# Side-chain changes in a minibinder against a nuclear transport factor 2 family protein

The binder covers a surface of helices, strands and loops on which aromatic side chains lie among arginines and glutamates. This surface belongs to the target, a nuclear transport factor 2 family protein from Gammaproteobacteria.

Target sequence: MISLGAQAKADCTTSCQLSKVNQYFDALDTVSYKGSTVADIDALISLMHDEVKYEHIEYQANFDKPAWRRAFLRNLESGRYDSATSREIRVLRTIPGKSHIAVEYAYGVNQADGSWQQQEPMLAVFGFKDGKISLIRELW

Starting binder, 85 residues: SKEAQELLNDFIVAAIHEPEPDGKARRLWRQLIKALREEVRNPSPEAKAKRDAILRKLMKAVGFDPSLSGVLASALLAVHRAKSQ

Structure prediction before any mutation:
């Protein structure tokens, strides 16, 4: 098995970066669903560079990696995900640039008929360093 | 304080990844930001009461104990006061 550390090389190009964005939202979905665990949080956090910055413009939030992990862990331990309903985060479109990707994504509710009812779309910018996510800036 | 900042971080993460799928937390957060900005610009008992009402609704929507609203409000105001100047 090739370790994830081998993907931290300078040759993480657009395809690699897009894969990291999709892995991020899949991991976030998993953490935010009932039955999630500390291992799910660590899987999410493992996608991030040690120097990662999470910035939410409208919520005026700024997290480094340890602060972000701690917040997820405390929310999990407090049972906040225990009653989460069936939902899914989907990436709607991406605009790749040099070392950054602008992302339009949305939460949605999976319906009994198999459809996905999309909610308000949201914008984020992802940055990358050494094959890991180094910036997540939310603009919603 | 460090404890207040940690509580604020927990609250923000809970609000970002709300359990309700209809966007209620996002709408309440926008109302809260507006009310915080108004309170910072024009402090008054009325502005405080409006902000408190919105904050308590948002805290309930994301599963927070409303008794923590005073600590959380102080942390939020500190952030918005620093940004306003």
């Amino acid at each position: 098995m090739i370790s994830l550390g081998a993907q931290a090389k300078a040759d993480c190009t657009t395809s690699c970066q897009l894969s990291k964005v999709n892995q991020y939202f899949d991991a976030l979905d998993t953490v935010s669903y009932k039955g999630s665990t500390v291992a799910d949080i660590d899987a999410l956090i493992s996608l991030m560079h040690d120097e990662v910055k999470y910035e939410h413009i409208e919520y005026q939030a700024n997290f480094d990696k340890p602060a972000w992990r701690r917040a997820f862990l405390r929310n999990l331990e407090s049972g906040r995900y225990d009653s989460a309903t069936s939902r899914e985060i989907r990436v709607l479109r991406t605009i790749p640039g040099k070392s950054h990707i602008a992302v339009e994504y949305a939460y949605g509710v999976n319906q009994a008929d198999g459809s996905w009812q999309q909610q308000e779309p949201m914008l984020a910018v992802f940055g990358f360093k050494d094959g890991k996510i180094s910036l997540i800036r939310e603009l919603w | 304080s460090k404890e207040a900042q940690e509580l604020l971080n927990d609250f923000i993460v809970a609000a970002i990844h709300e359990p309700e799928p209809d966007g209620k937390a996002r709408r309440l957060w926008r109302q809260l930001i507006k009310a915080l900005r108004e309170e910072v610009r024009n402090p008054s008992p009325e502005a405080k009461a409006k902000r408190d009402a919105i904050l308590r609704k948002l805290m309930k929507a994301v599963g927070f104990d409303p008794s923590l609203s005073g600590v959380l409000a102080s942390a939020l105001l500190a952030v918005h006061r620093a940004k306003s100047q």

All structures and effects on binding were computed, not measured. Each round mutated the parent, meaning the best design up to that point, and was judged against it.

## Round 1: Gly63→Asp

Gly63, in a binder loop, grazed target Arg80. The mutation left predicted binding essentially unaffected. Asp63 made a backbone hydrogen bond to that arginine, apparently of little value, and the parent was kept.

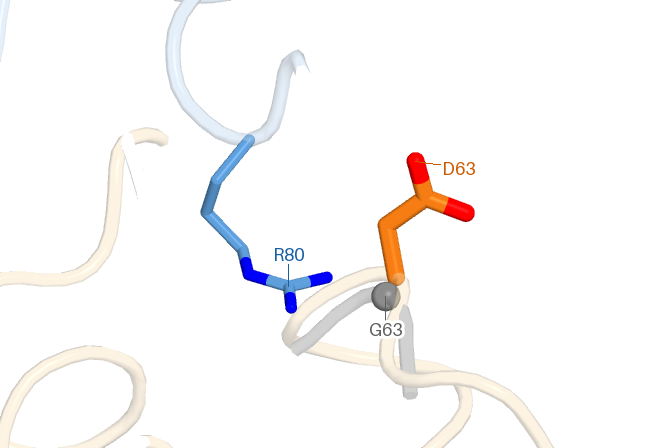
Gly63→Asp beside target Arg80, with the old side chain gray, the new one orange and target residues blue. Dashes in these pictures mark polar contacts in a single prediction; the description keeps to bonds found in a majority of the models.

## Round 2: Arg30→Val

Arg30, on binder helix 2, formed salt bridges with target Glu58 and Glu120. Taken alone, the valine variant was predicted to bind about as tightly as the parent, which stayed. Val30 had no lasting target contact, although binder Val13 gained one with target Trp68. The salt bridges seemed dispensable.

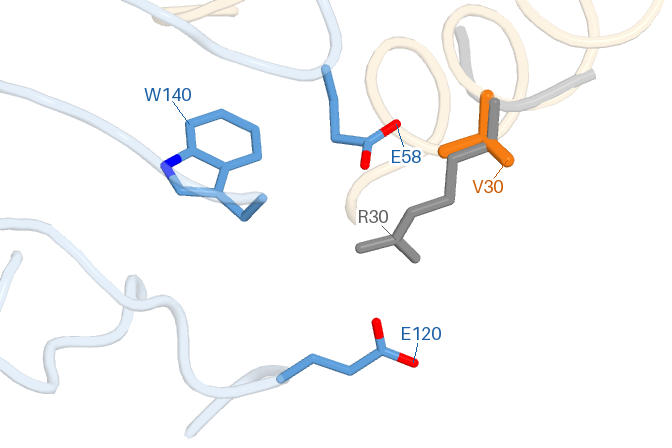
Arg30→Val with target Glu58, Glu120 and Trp140.

## Round 3: Glu6→Asp, Asn9→Glu, Arg26→Leu and Arg30→Tyr

On binder helix 1, Glu6 touched target Arg70 and Asn9 touched target Phe63. On helix 2, Arg26 met target Trp140 and Arg30 held its salt bridges. With all four mutations, the modelled binder appeared to bind about as tightly, and none was kept.

Asp6 and Glu9 reached target Arg74, Leu26 lay against target Glu58 and Tyr59, and Tyr30 hydrogen-bonded to that glutamate. Packing lost by binder Ile12 and Ile16 may have offset these gains.

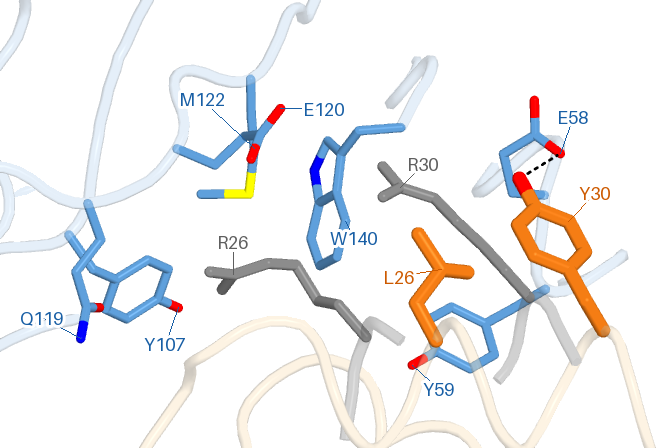
Arg26→Leu and Arg30→Tyr among target residues including Glu58, Tyr59, Glu120 and Trp140.

## Round 4: Trp29→Gly

Trp29, on binder helix 2, rested against target Glu58 and Tyr59 and hydrogen-bonded to the glutamate's backbone. The result was a large improvement in predicted binding, and the variant became the parent.

Gly29 scarcely reached target Tyr59, but binder Asp10 gained a salt bridge to target Arg70, and binder Ala14 a backbone hydrogen bond to target Arg80. The bulky indole, despite its contacts, may have kept helix 1 from seating well.

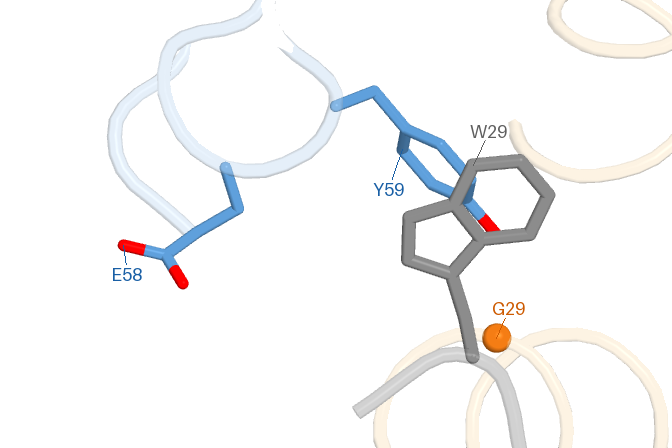
Trp29→Gly with target Glu58 and Tyr59.

## Round 5: Ile12→Leu

Ile12, on binder helix 1, contacted target Tyr59, Ala61 and Phe63. The leucine variant was predicted to bind more tightly than the parent and replaced it. Leu12 kept the same partners, while binder His17 and Pro21 gained contacts with target Tyr54 and Arg87, respectively. Leucine branches farther from the backbone and probably suited the helix better.

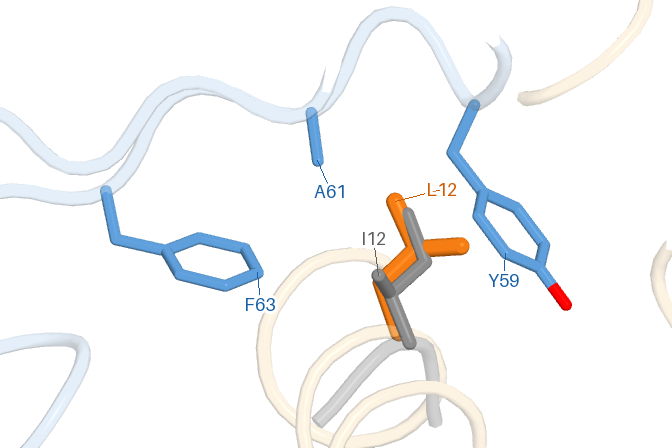
Ile12→Leu with target Tyr59, Ala61 and Phe63.

## Round 6: Ala14→Met

Ala14, on binder helix 1, offered only its backbone hydrogen bond to target Arg80. With methionine, the modelled binder appeared to bind more tightly, and the mutation was carried forward. Met14 lay against target Asn75, Arg80 and Tyr81, suggesting that its long, flexible side chain filled space beyond alanine's reach.

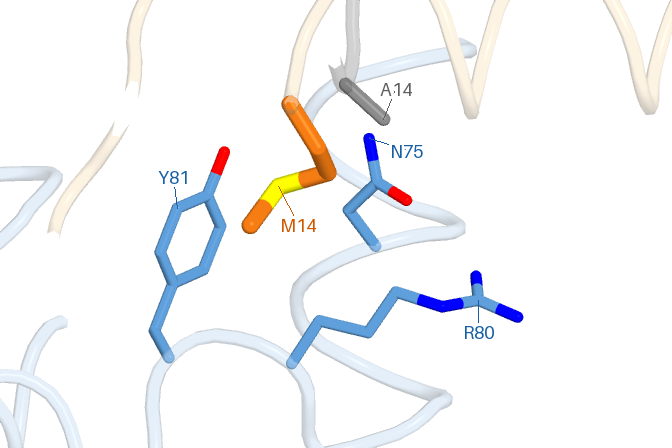
Ala14→Met with target Asn75, Arg80 and Tyr81.

## Round 7: Glu6→Asp

Glu6, on binder helix 1, now formed a salt bridge with target Arg74. Shortening it left computed binding much the same, and the parent stood. Asp6 preserved the bridge, so either acid seemed adequate.

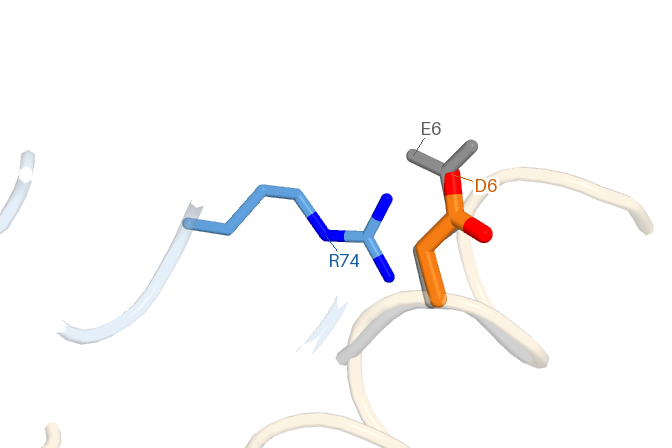
Glu6→Asp with target Arg74.

## Round 8: Lys83→Asn

Lys83, on binder helix 4, leaned on target Gln60. Taken alone, the asparagine variant was expected to bind about as tightly as the parent and was set aside. Asn83 added a hydrogen bond to that glutamine, perhaps balanced by the loss of one between binder His17 and target Trp68.

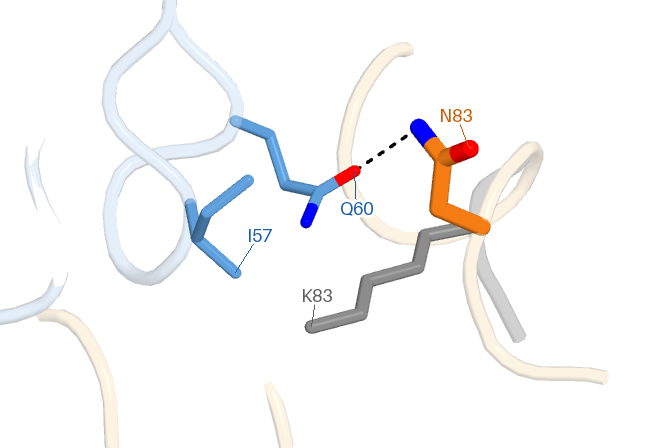
Lys83→Asn with target Ile57 and Gln60.

## Round 9: Pro21→Ala, Arg26→Leu, Arg56→Lys and His80→Phe

Binder loop residue Pro21 touched target Arg87, Val109 and Gln119, and binder Arg26 touched target Met122 and Trp140. His80 on helix 4 met target Tyr59, while Arg56 on helix 3 had no stable target partner. With these mutations, predicted binding appeared about as tight, and the parent remained. The replacements kept most of those contacts, which may explain the tie, although Ala21 no longer reached target Val109.

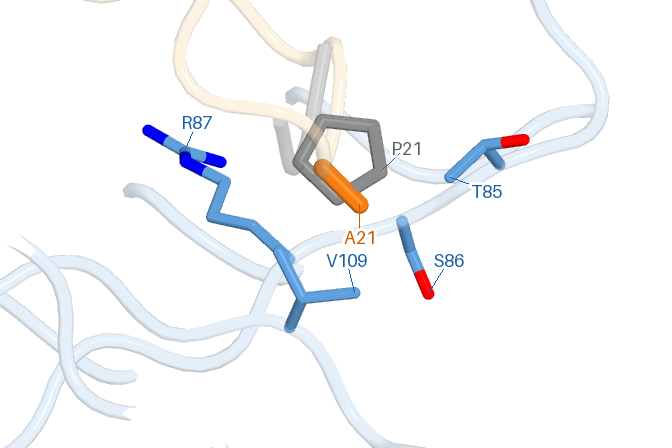
Pro21→Ala with target Thr85, Ser86, Arg87 and Val109.

## Round 10: Leu36→Val

Leu36, on binder helix 2, made no persistent contact with the target. Predicted binding was essentially unaffected, so the parent was retained. Val36 also stayed out of contact, and shifts elsewhere around target Glu58 and Tyr59 had no evident net effect.

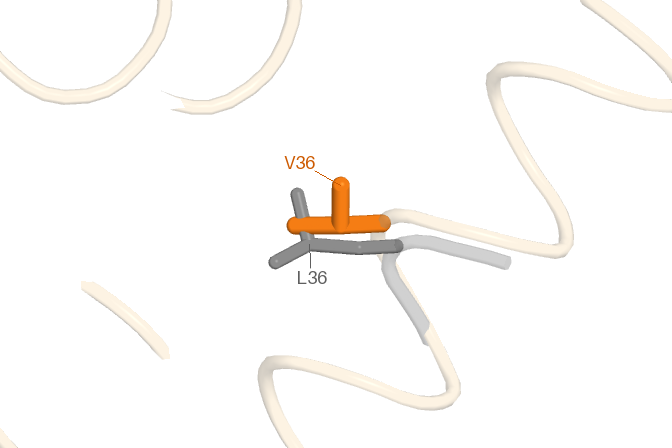
Leu36→Val, with no target residue near enough to be drawn.

## Round 11: Glu18→Pro, Leu36→Val, His80→Phe and Lys83→Asn

Binder loop residue Glu18 touched target Tyr107 and made a backbone hydrogen bond to target Arg87. Binder His80 and Lys83 met target Tyr59 and Gln60, respectively, while Leu36 lay outside the interface. The combined variant was predicted to bind more tightly and became the parent.

Pro18 kept the backbone bond, Phe80 spanned target Tyr59 and Gln60, and Asn83 hydrogen-bonded to the latter. Binder His17 gained contacts with target Tyr105 and Tyr107. Proline may have stiffened the loop usefully, and the other mutations had appeared in neutral variants, but it was never tested alone, so the credit belonged to the group.

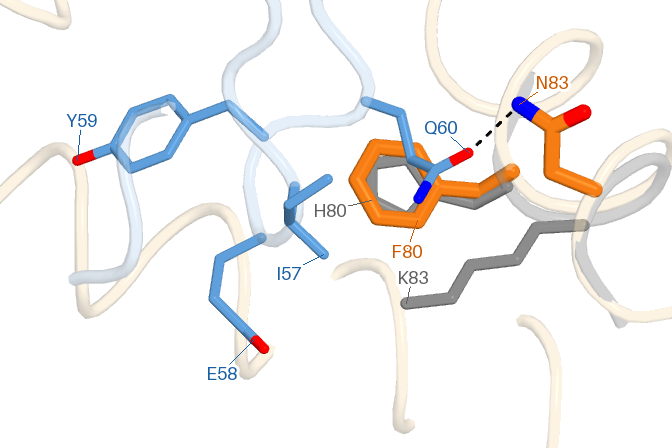
His80→Phe and Lys83→Asn with target Ile57, Glu58, Tyr59 and Gln60.

## Round 12: Gly29→Tyr

Gly29, on binder helix 2, only brushed target Tyr59. With tyrosine, the modelled binder appeared to bind less tightly, and the mutation was dropped. The new ring packed against target Tyr59, but binder Arg26 lost its polar links to target Gln119 and Glu120. Like tryptophan before it, tyrosine probably made local contact at the expense of the wider fit.

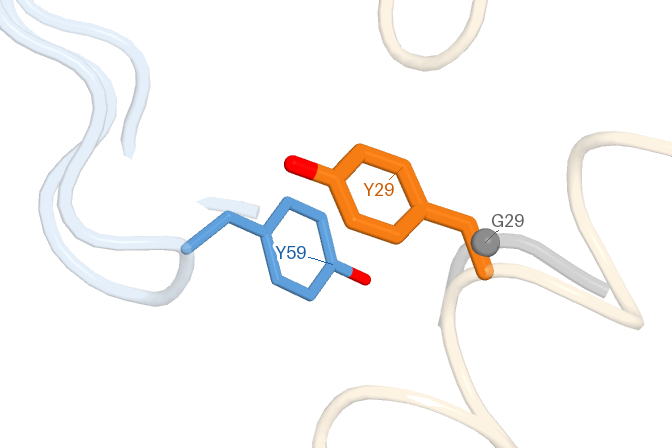
Gly29→Tyr with target Tyr59.

## Round 13: Asp22→Leu, Phe64→Gln, Phe80→Trp and Asn83→Tyr

In the binder's loops, Asp22 skimmed target Gln119 and Phe64 rested on target Arg80. On helix 4, Phe80 and Asn83 together covered target Tyr59 and Gln60. The outcome was far poorer predicted binding, and the parent stayed.

The variant could not be placed reliably on the target, so no contacts could explain the loss. Crowding by the larger rings on helix 4 was possible, but no single mutation could be blamed.

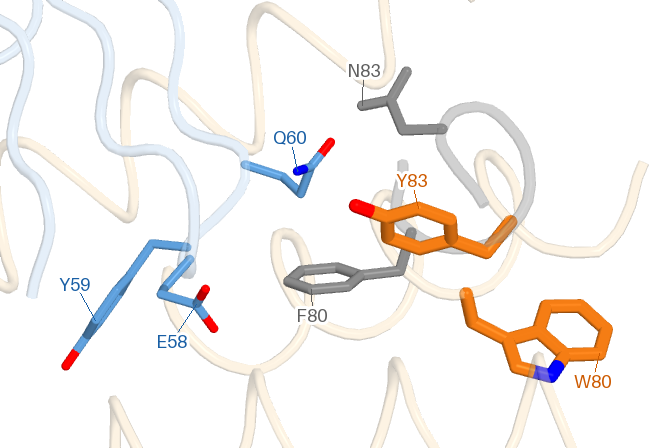
Phe80→Trp and Asn83→Tyr, laid onto the parent's pose, with target Glu58, Tyr59 and Gln60.

## Round 14: Met14→Ala

Binder Met14 lay against target Asn75, Arg80 and Tyr81. Taken alone, the return to alanine was predicted to weaken binding, so methionine stayed. Ala14 hardly reached target Asn75, and binder Glu6 lost its salt bridge to target Arg74. This agreed with round 6, suggesting that methionine's packing helped position helix 1.

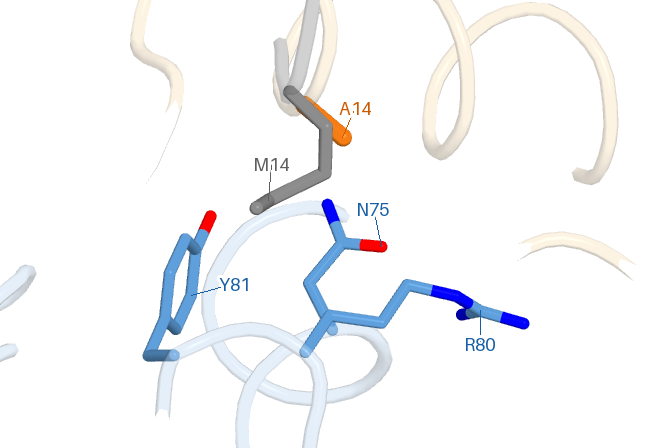
Met14→Ala with target Asn75, Arg80 and Tyr81.

## Round 15: Asn9→Asp

Asn9, on binder helix 1, sat against target Phe63. With aspartate, the modelled binder appeared to bind about as tightly, and the parent was kept. Asp9 held the same contact, so its similar shape probably mattered more than its charge.

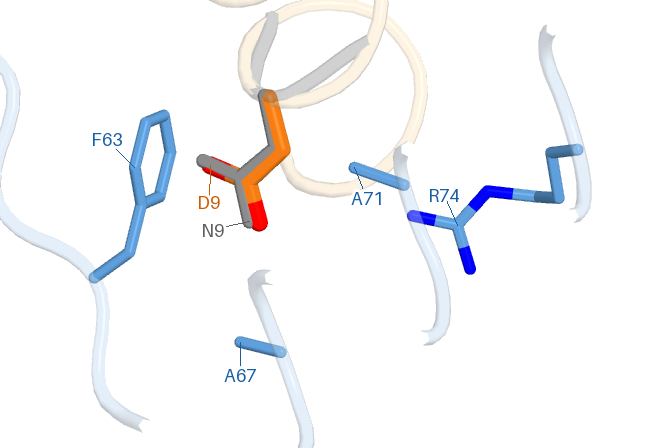
Asn9→Asp with target Phe63, Ala67, Ala71 and Arg74.

## Round 16: Asn9→Asp, Arg26→Lys, Val79→Gln and Asn83→Lys

Binder Asn9 touched target Phe63, while Val79 and Asn83 on helix 4 touched target Gln60. Binder Arg26 lay along target Tyr107, Met122 and Trp140, with polar links to target Gln119 and Glu120. Overall, predicted binding hardly moved, and the parent stood.

Lys26 kept the packing without the polar links, hinting that the side chain's hydrocarbon portion mattered most. Asp9 and Lys83 retained their partners, and Gln79 hydrogen-bonded to the backbone of target Gln60.

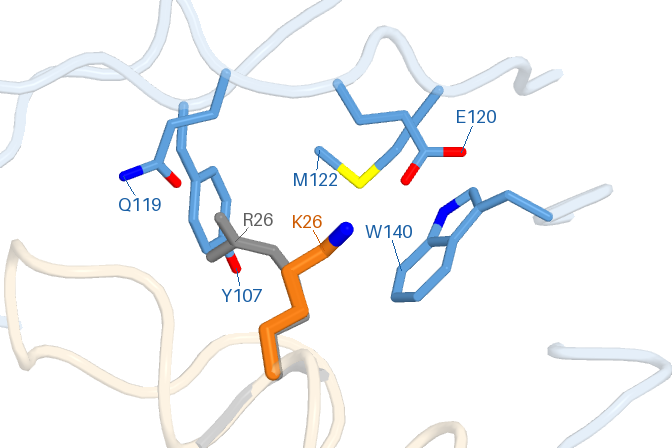
Arg26→Lys with target Tyr107, Gln119, Glu120, Met122 and Trp140.

## Round 17: Asp10→Phe

Asp10, on binder helix 1, made a salt bridge to target Arg74 and a backbone hydrogen bond to target Asn75. The phenylalanine variant was expected to bind less tightly than the parent and was discarded. Phe10 kept the backbone bond and touched target Arg70, Ala71 and Arg74, while binder Glu6 switched to target Arg70. Target Arg74 thus lost its acidic partners, which the added packing apparently could not replace.

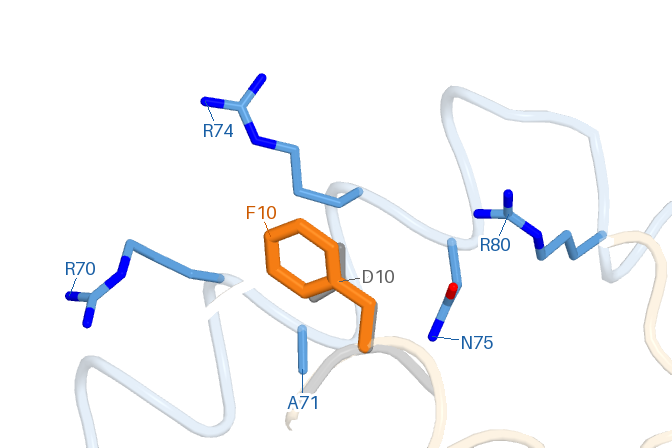
Asp10→Phe with target Arg70, Ala71, Arg74, Asn75 and Arg80.

## Round 18: Glu20→Gln

Glu20, in a binder loop, made only glancing contact with target Arg87. With glutamine, computed binding appeared about as tight, and the parent remained. Gln20 hydrogen-bonded to target Ser83 and Thr85, but binder His17 lost interactions with target Tyr105, Tyr107 and Glu138, perhaps cancelling the gain.

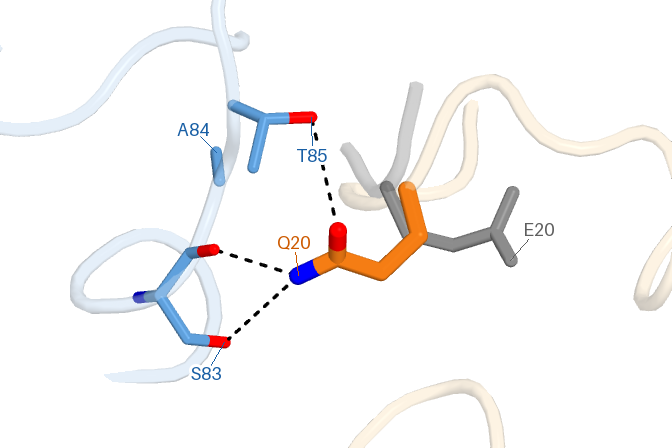
Glu20→Gln with target Ser83, Ala84 and Thr85.

## The best design and what the target wants

The best design came from round 11 and was predicted to bind far better than the start. It carried Ile12→Leu, Ala14→Met, Glu18→Pro, Trp29→Gly, Leu36→Val, His80→Phe and Lys83→Asn.

Final sequence: SKEAQELLNDFLVMAIHPPEPDGKARRLGRQLIKAVREEVRNPSPEAKAKRDAILRKLMKAVGFDPSLSGVLASALLAVFRANSQ

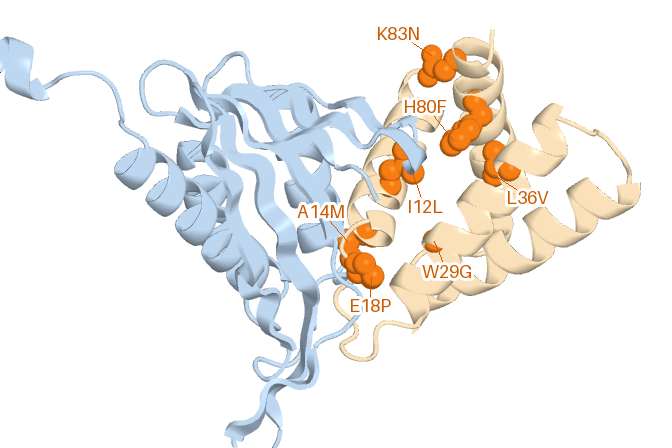
The final complex, with the target pale blue, the binder pale orange and side chains that differ from the start as orange spheres.

The predictions favored a hydrophobic face on binder helix 1. It had leucine at 12, methionine at 14 reaching target Asn75, Arg80 and Tyr81, and the unvaried Val13 and Ile16 against the target's aromatic rings. Beside this face they favored aspartate at 10 opposite target Arg74, with either acid accepted at 6.

In the following binder loop, His17 engaged target Tyr105, Tyr107 and Glu138. Proline at 18 was favored as part of a group that also placed Phe80 and Asn83 by target Tyr59 and Gln60. Binder position 26 seemed to need enough hydrocarbon to meet target Met122 and Trp140, while position 29 did best with glycine.

The predictions argued against large aromatics at binder positions 10 and 29, alanine at 14, and the combination of Leu22, Gln64, Trp80 and Tyr83. Extra hydrogen bonds from positions 20, 63 or 83 brought no clear predicted gain on their own, so a new contact was best judged alongside what the rest of the interface gave up.